# Interface substitutions in a minibinder against a restriction endonuclease

The target is a restriction endonuclease from Comamonadaceae, or possibly one domain of it.

Target sequence: MQPGLSAQLRRGRPSINADWSISVFDADGSQISLIPSRALARGGIGYVFERFACLDYERRGYVVEQRSSLGYLDRGIDLVADAPGERIFVQCKFTLQSLGPKKIEQLLYAASSFIQQNLIDGANYFDLVVPALEIAFPRNRRNGGRNAAYEAFSARNRLQRSVVLRVVEVPIELPDVLVSGDGV

The site combines hydrophobic target residues (W20, I45, F94, L96 and I135) with a basic helical patch (R38 and R42) and a loop containing L174 and D176.

Starting 70-residue binder: MKLLKKDVRKDKKGRTVVSMLYEDDDLPEHKLMTFLIRLRLRQKGFEVLNYKIYKAKNGKYRAKITARER

This is the structural model for those sequences.
Amino acid sequence: MQPGLSAQLRRGRPSINADWSISVFDADGSQISLIPSRALARGGIGYVFERFACLDYERRGYVVEQRSSLGYLDRGIDLVADAPGERIFVQCKFTLQSLGPKKIEQLLYAASSFIQQNLIDGANYFDLVVPALEIAFPRNRRNGGRNAAYEAFSARNRLQRSVVLRVVEVPIELPDVLVSGDGV
Amino acid sequence: MKLLKKDVRKDKKGRTVVSMLYEDDDLPEHKLMTFLIRLRLRQKGFEVLNYKIYKAKNGKYRAKITARER
């Protein structure tokens, strides 16, 4: 992943093109960057997803700090979204596969110190943001419930009182070109 | 990435069933793009019934995706 990609994304709004490259536009609608599809596949899509999530929180009225430029120094939190009396600690996870319980434990552990040091006197949330709940947390075929990772996340939420743990879907706007045609 | 084949039919309940075959010479790109295709199909109200990525004899990667209208 290119070191400058996160900085370019913080300056604009990404839009996925028909050839699966991503254009980044400034407020005037001018293209300020173009990200090829192969760069996305080699890590870039994660930063793009963080930007989509950031814009989604901003659209809902939050003031958002993007921390992803810190890399591993972000302490497991990609965004901090603030509104009066409310703070949301956000970890974005663009995953092609379902999440396992070990991964959930790793995510929560990585974030825990930063969250505890930065709680506000008000409502505090931890949002695990994914592009599709059914992919990240597919239902367990035997009992119809969520997979073990989702249940581990829910169990941790019941034991913890200072932060409400949530799983949040932020959809990605995708072009129809790949699925267009009769009957679709 | 390239769409090689698309088949559209109706099941006995009148629901649309789509089968698609994709090909790409770059595995990371292939995995990401076919994931995005499955995501878009779900956004359009389809359930992905079957999904398989494999390496074809020509050395390129293929993905077969079957989805049904909910």

The binder's first helix presents L32, M33, F35, L36 and L39 to the hydrophobic surface, while its acidic D25, D26 and E29 face the basic patch. All structures and binding outcomes here are computed, not measured. Each mutant is built on and compared with the reference, meaning the best design so far. Substitutions always refer to the binder.

## The hydrophobic face and flanking strands

L32W/L39F gives a predicted loss. Binder W32 exchanges the leucine's contacts with target L40, I45 and F94 for target R42 and G43, while binder F39 reaches additional hydrophobic residues. The binder shifts, and its D25 and D26 lose their salt bridges. Added bulk may be responsible, although the two substitutions cannot be separated.

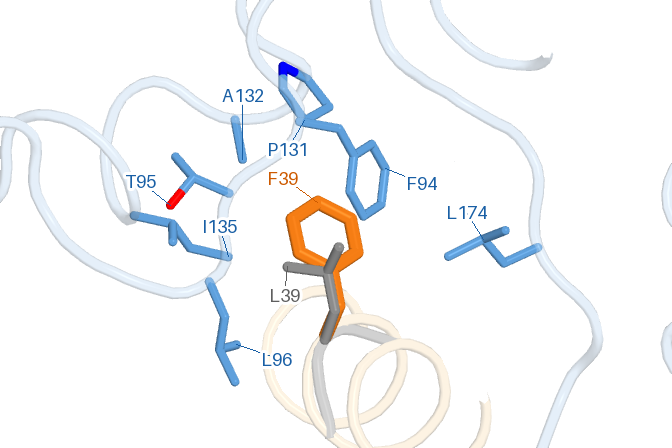
L39F near target F94, L96, P131, I135 and L174, with the earlier binder overlaid on the new pose, the old side chain gray, the new one orange and target residues blue. In every panel, a dashed line is a polar contact in that particular model; some don't hold up in repeat predictions, and the text doesn't count them.

V8Y/F46Y leaves predicted affinity about the same. Binder Y8 only grazes target L178, V179 and D182, and position 46 trades target V184 for L178. These peripheral changes appear to add little, and the starting design remains the reference.

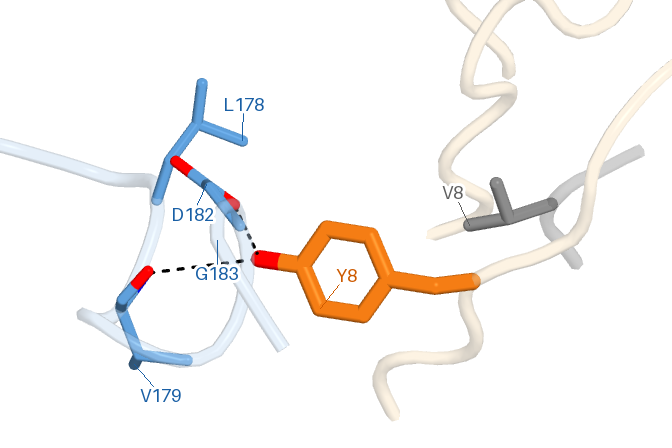
V8Y beside target L178, V179, D182 and G183.

## The binder helix and the target loops

R42Y ranks higher and becomes the reference. Where the arginine contacts only target I135, the tyrosine lies against A132, E134 and I135. It also forms hydrogen bonds to target E169 and the backbone of L133 and E134. A rigid ring with a polar tip plausibly suits this mixture of nonpolar surface and exposed backbone.

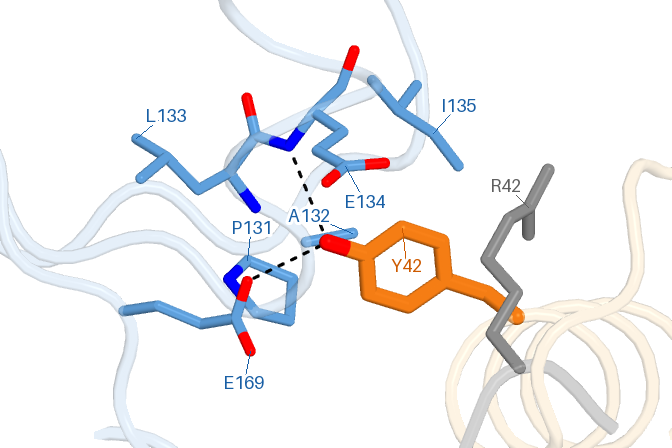
R42Y with target P131 to I135 and E169.

With F35H/R38I, predicted affinity falls. Binder F35 spans target F94, T95 and L96, whereas the smaller, more polar histidine retains only L96. Binder position 38 loses its own contact with that leucine, and salt bridges from binder D26 and E29 disappear. Poorer coverage of this loop may contribute to the loss.

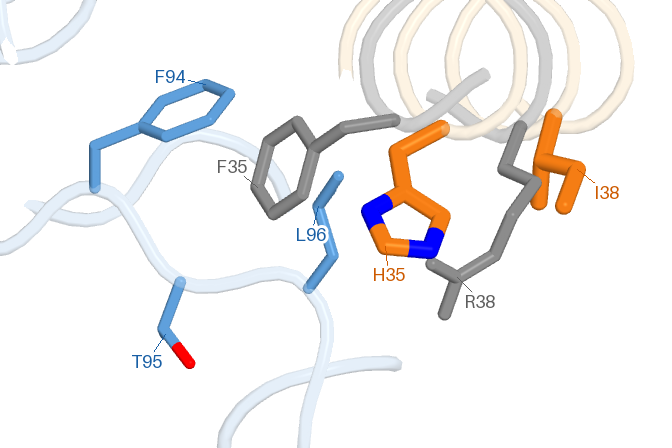
F35H/R38I beside target F94, T95 and L96.

The L41I mutant ranks lower. Binder L41 has no consistent partner in the reference, and isoleucine merely brushes target V179. Farther away, binder D26 and E29 lose salt bridges to the basic patch. The effect may be indirect, with a β-branched side chain altering how the helix sits.

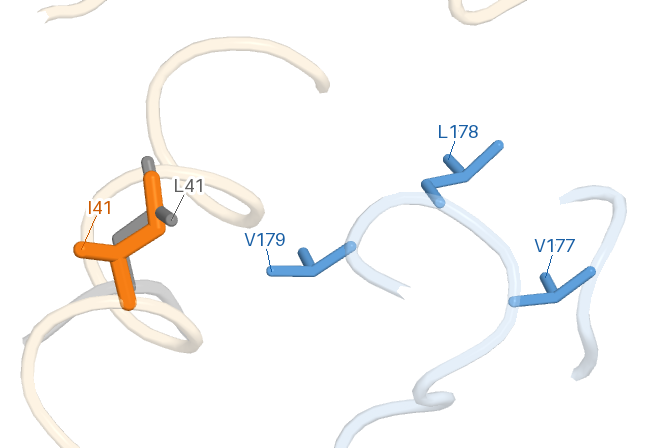
L41I near target V177, L178 and V179.

For R40L/Y42F, predicted affinity is lower. Binder position 40 keeps its contact with target L174 and adds L178. Binder F42 still rests against target A132, E134 and I135, but all of the tyrosine's hydrogen bonds are gone. The missing hydroxyl is a likely cause, though R40L may share the cost.

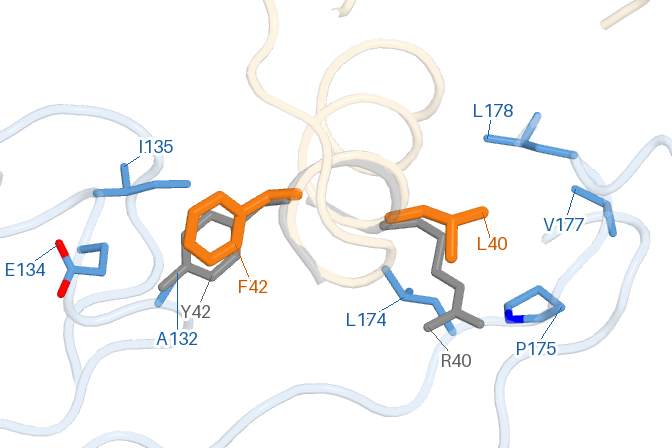
R40L/Y42F with target A132, E134, I135, L174 and L178.

## Charged positions along the interface

D25G/E29Q ranks about level with the reference and is not carried forward. Both positions give up salt bridges to target R38, but binder Q29 still touches that arginine and preserves the hydrogen bond to target S37. These two charges therefore seem dispensable in this combination.

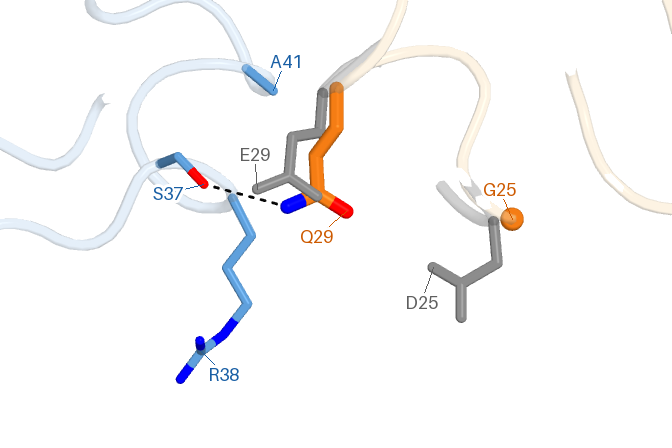
D25G/E29Q near target S37, R38 and A41.

E29K/R40V produces a large predicted loss. Binder position 29 loses both the hydrogen bond to target S37 and the salt bridge to target R38, and lysine may be repelled by the basic patch. Binder V40 contacts target L174, D176 and V179, but valine is generally a poor helix former. Binder Y42 also loses its bond to the target E134 backbone. Either substitution could contribute.

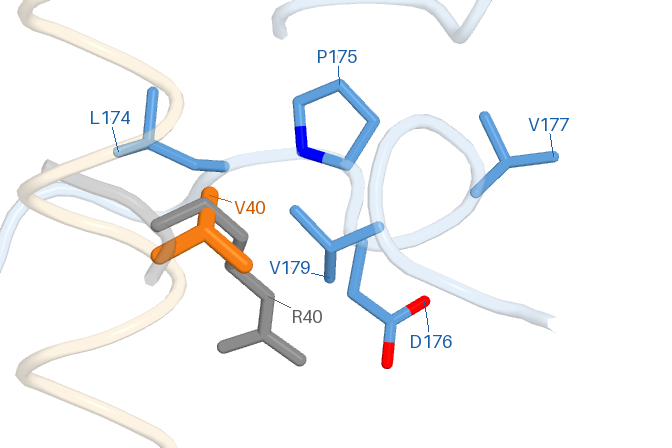
R40V with target L174 to V177 and V179.

Predicted affinity falls with R40L/F46K. Binder L40 again adds target L178 to the existing L174 contact, and neither residue at position 46 engages the target consistently. The contacts do not explain the result, although every mutant that replaces binder R40 ranks lower.

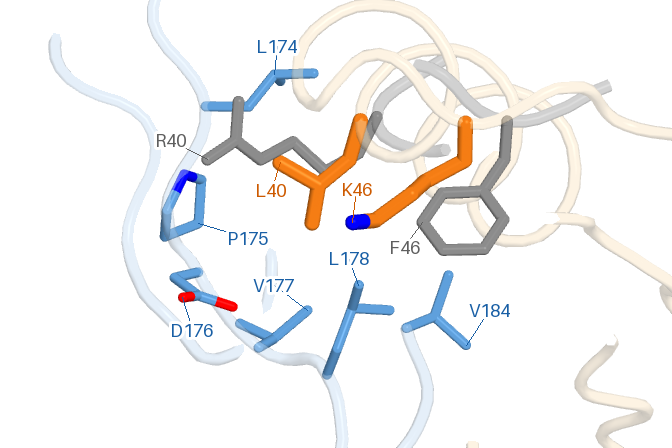
R40L/F46K with target L174 to L178 and V184.

## The start and middle of the binder helix

H30N yields a predicted gain and joins R42Y in the reference. Neither histidine nor asparagine makes a persistent contact with the target, so the interface offers no explanation. An effect on the binder's own conformation is possible.

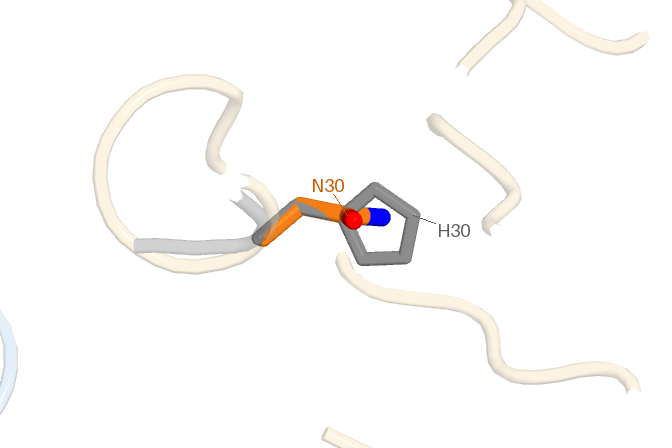
H30N, with no target residue near enough to be drawn.

D26E/L36I ranks lower. Binder E26 preserves the salt bridge to target R42 but loses contact with target R38. Binder I36 stays against target W20 while exchanging F94 for I45 and L174. The salt bridge from binder D25 and the hydrogen bond from binder E29 also vanish, suggesting a poorer fit at the basic patch.

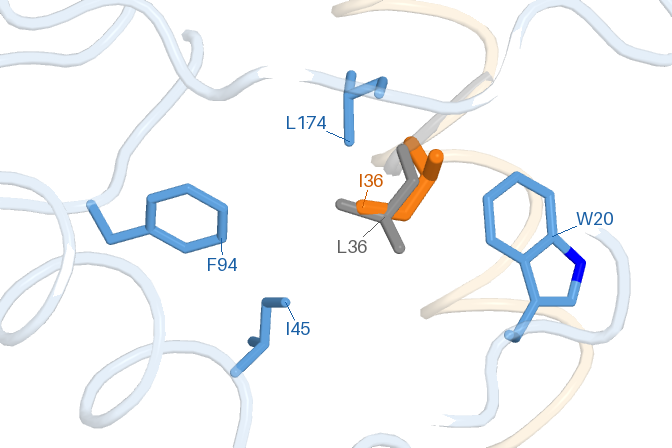
L36I among target W20, I45, F94 and L174.

With L32M/L39F, predicted affinity falls sharply. Methionine retains the leucine's partners, target L40, A41 and I45. Binder F39 gains target A132 and I135 but loses F94, and binder D25, D26 and P28 each lose a contact around the basic patch. Both mutants containing L39F fare worse, so the ring may be too bulky, but both also replace binder L32.

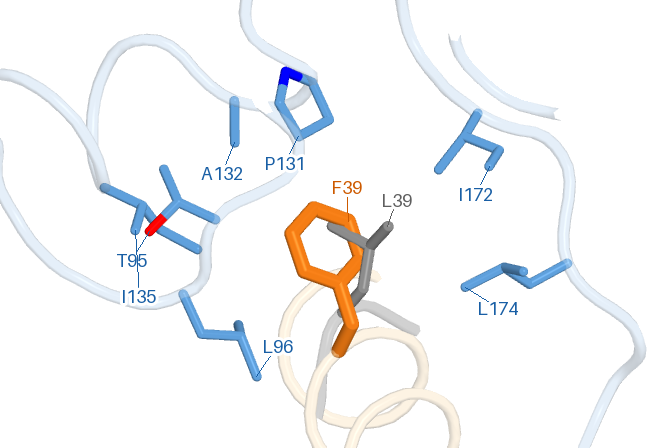
L39F with target L96, P131, A132, I135, I172 and L174.

L36D ranks far lower. In the reference, binder L36 nestles against target W20 and F94, whereas the mutant cannot be placed reliably on the target. Its contacts are thus unknown, but burying a carboxylate against these aromatic rings would be expected to carry a heavy desolvation cost.

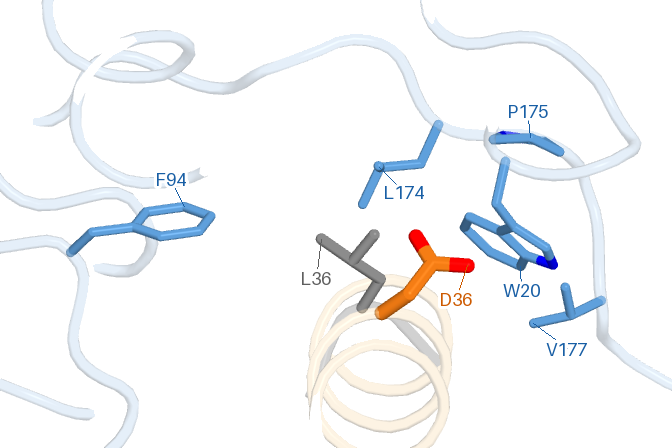
L36D overlaid on the earlier design's pose, near target W20, F94, L174, P175 and V177.

## Helix contacts with target W20 and the loops

For M33I/K44Y, predicted affinity rises, and both substitutions enter the reference. Isoleucine keeps the methionine's contact with target W20. Binder Y44 replaces the lysine's salt bridge to target D176 with a hydrogen bond, lies along target V177 and L178, and bonds to their backbone. Binder R40 gains a hydrogen bond to the target P175 backbone. A closer fit to this loop may explain the gain, but neither substitution is tested alone.

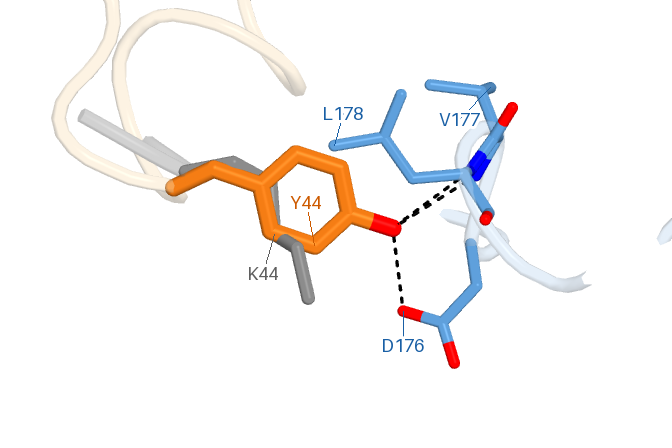
K44Y beside target D176, V177 and L178.

Y42R, which restores the starting residue, gives a predicted loss. Arginine retains only target I135, giving up the contacts with A132 and E134 and the hydrogen bonds to L133, E134 and E169. This single substitution supports the preference for tyrosine in a second background, and binder Y42 stays.

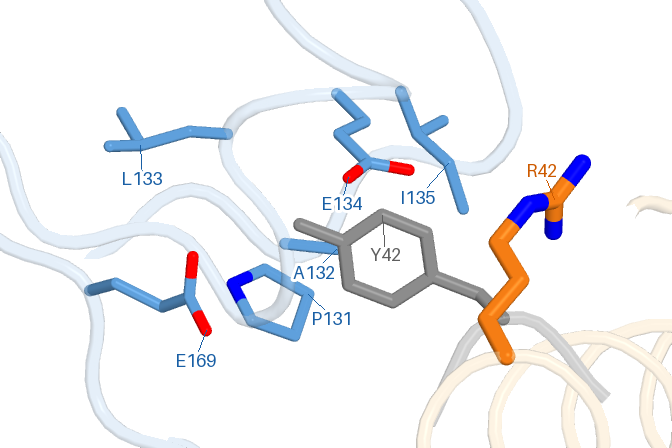
Y42R with target P131 to I135 and E169.

## The complete interface

The best design carries H30N/M33I/R42Y/K44Y. It ranks far higher than the starting binder, and its interface is predicted with confidence.

Final sequence: MKLLKKDVRKDKKGRTVVSMLYEDDDLPENKLITFLIRLRLYQYGFEVLNYKIYKAKNGKYRAKITARER

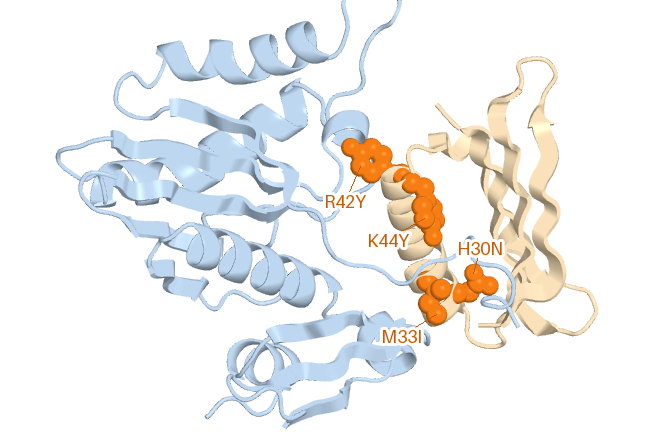
The final complex, with the target pale blue, the binder pale orange and the side chains of H30N/M33I/R42Y/K44Y as orange spheres.

The predictions favor a binder helix with a hydrophobic center: leucines at 32, 36 and 39, an aliphatic residue at 33 against target W20, and phenylalanine at 35 over target F94 to L96. Toward the helix end, they favor side chains that combine nonpolar contact with hydrogen bonds to the target's loop backbone. Binder Y42 has the clearest support, while the evidence for Y44 and R40 comes from paired substitutions. Acidic binder residues complement target R38 and R42, although not every charge is needed, and asparagine is preferred to histidine at binder position 30.

The predictions argue against aspartate at binder position 36, isoleucine at 41 and arginine at 42. With less certainty, they also disfavor larger residues at 32 and 39, lysine at 29 and aliphatic replacements at 40.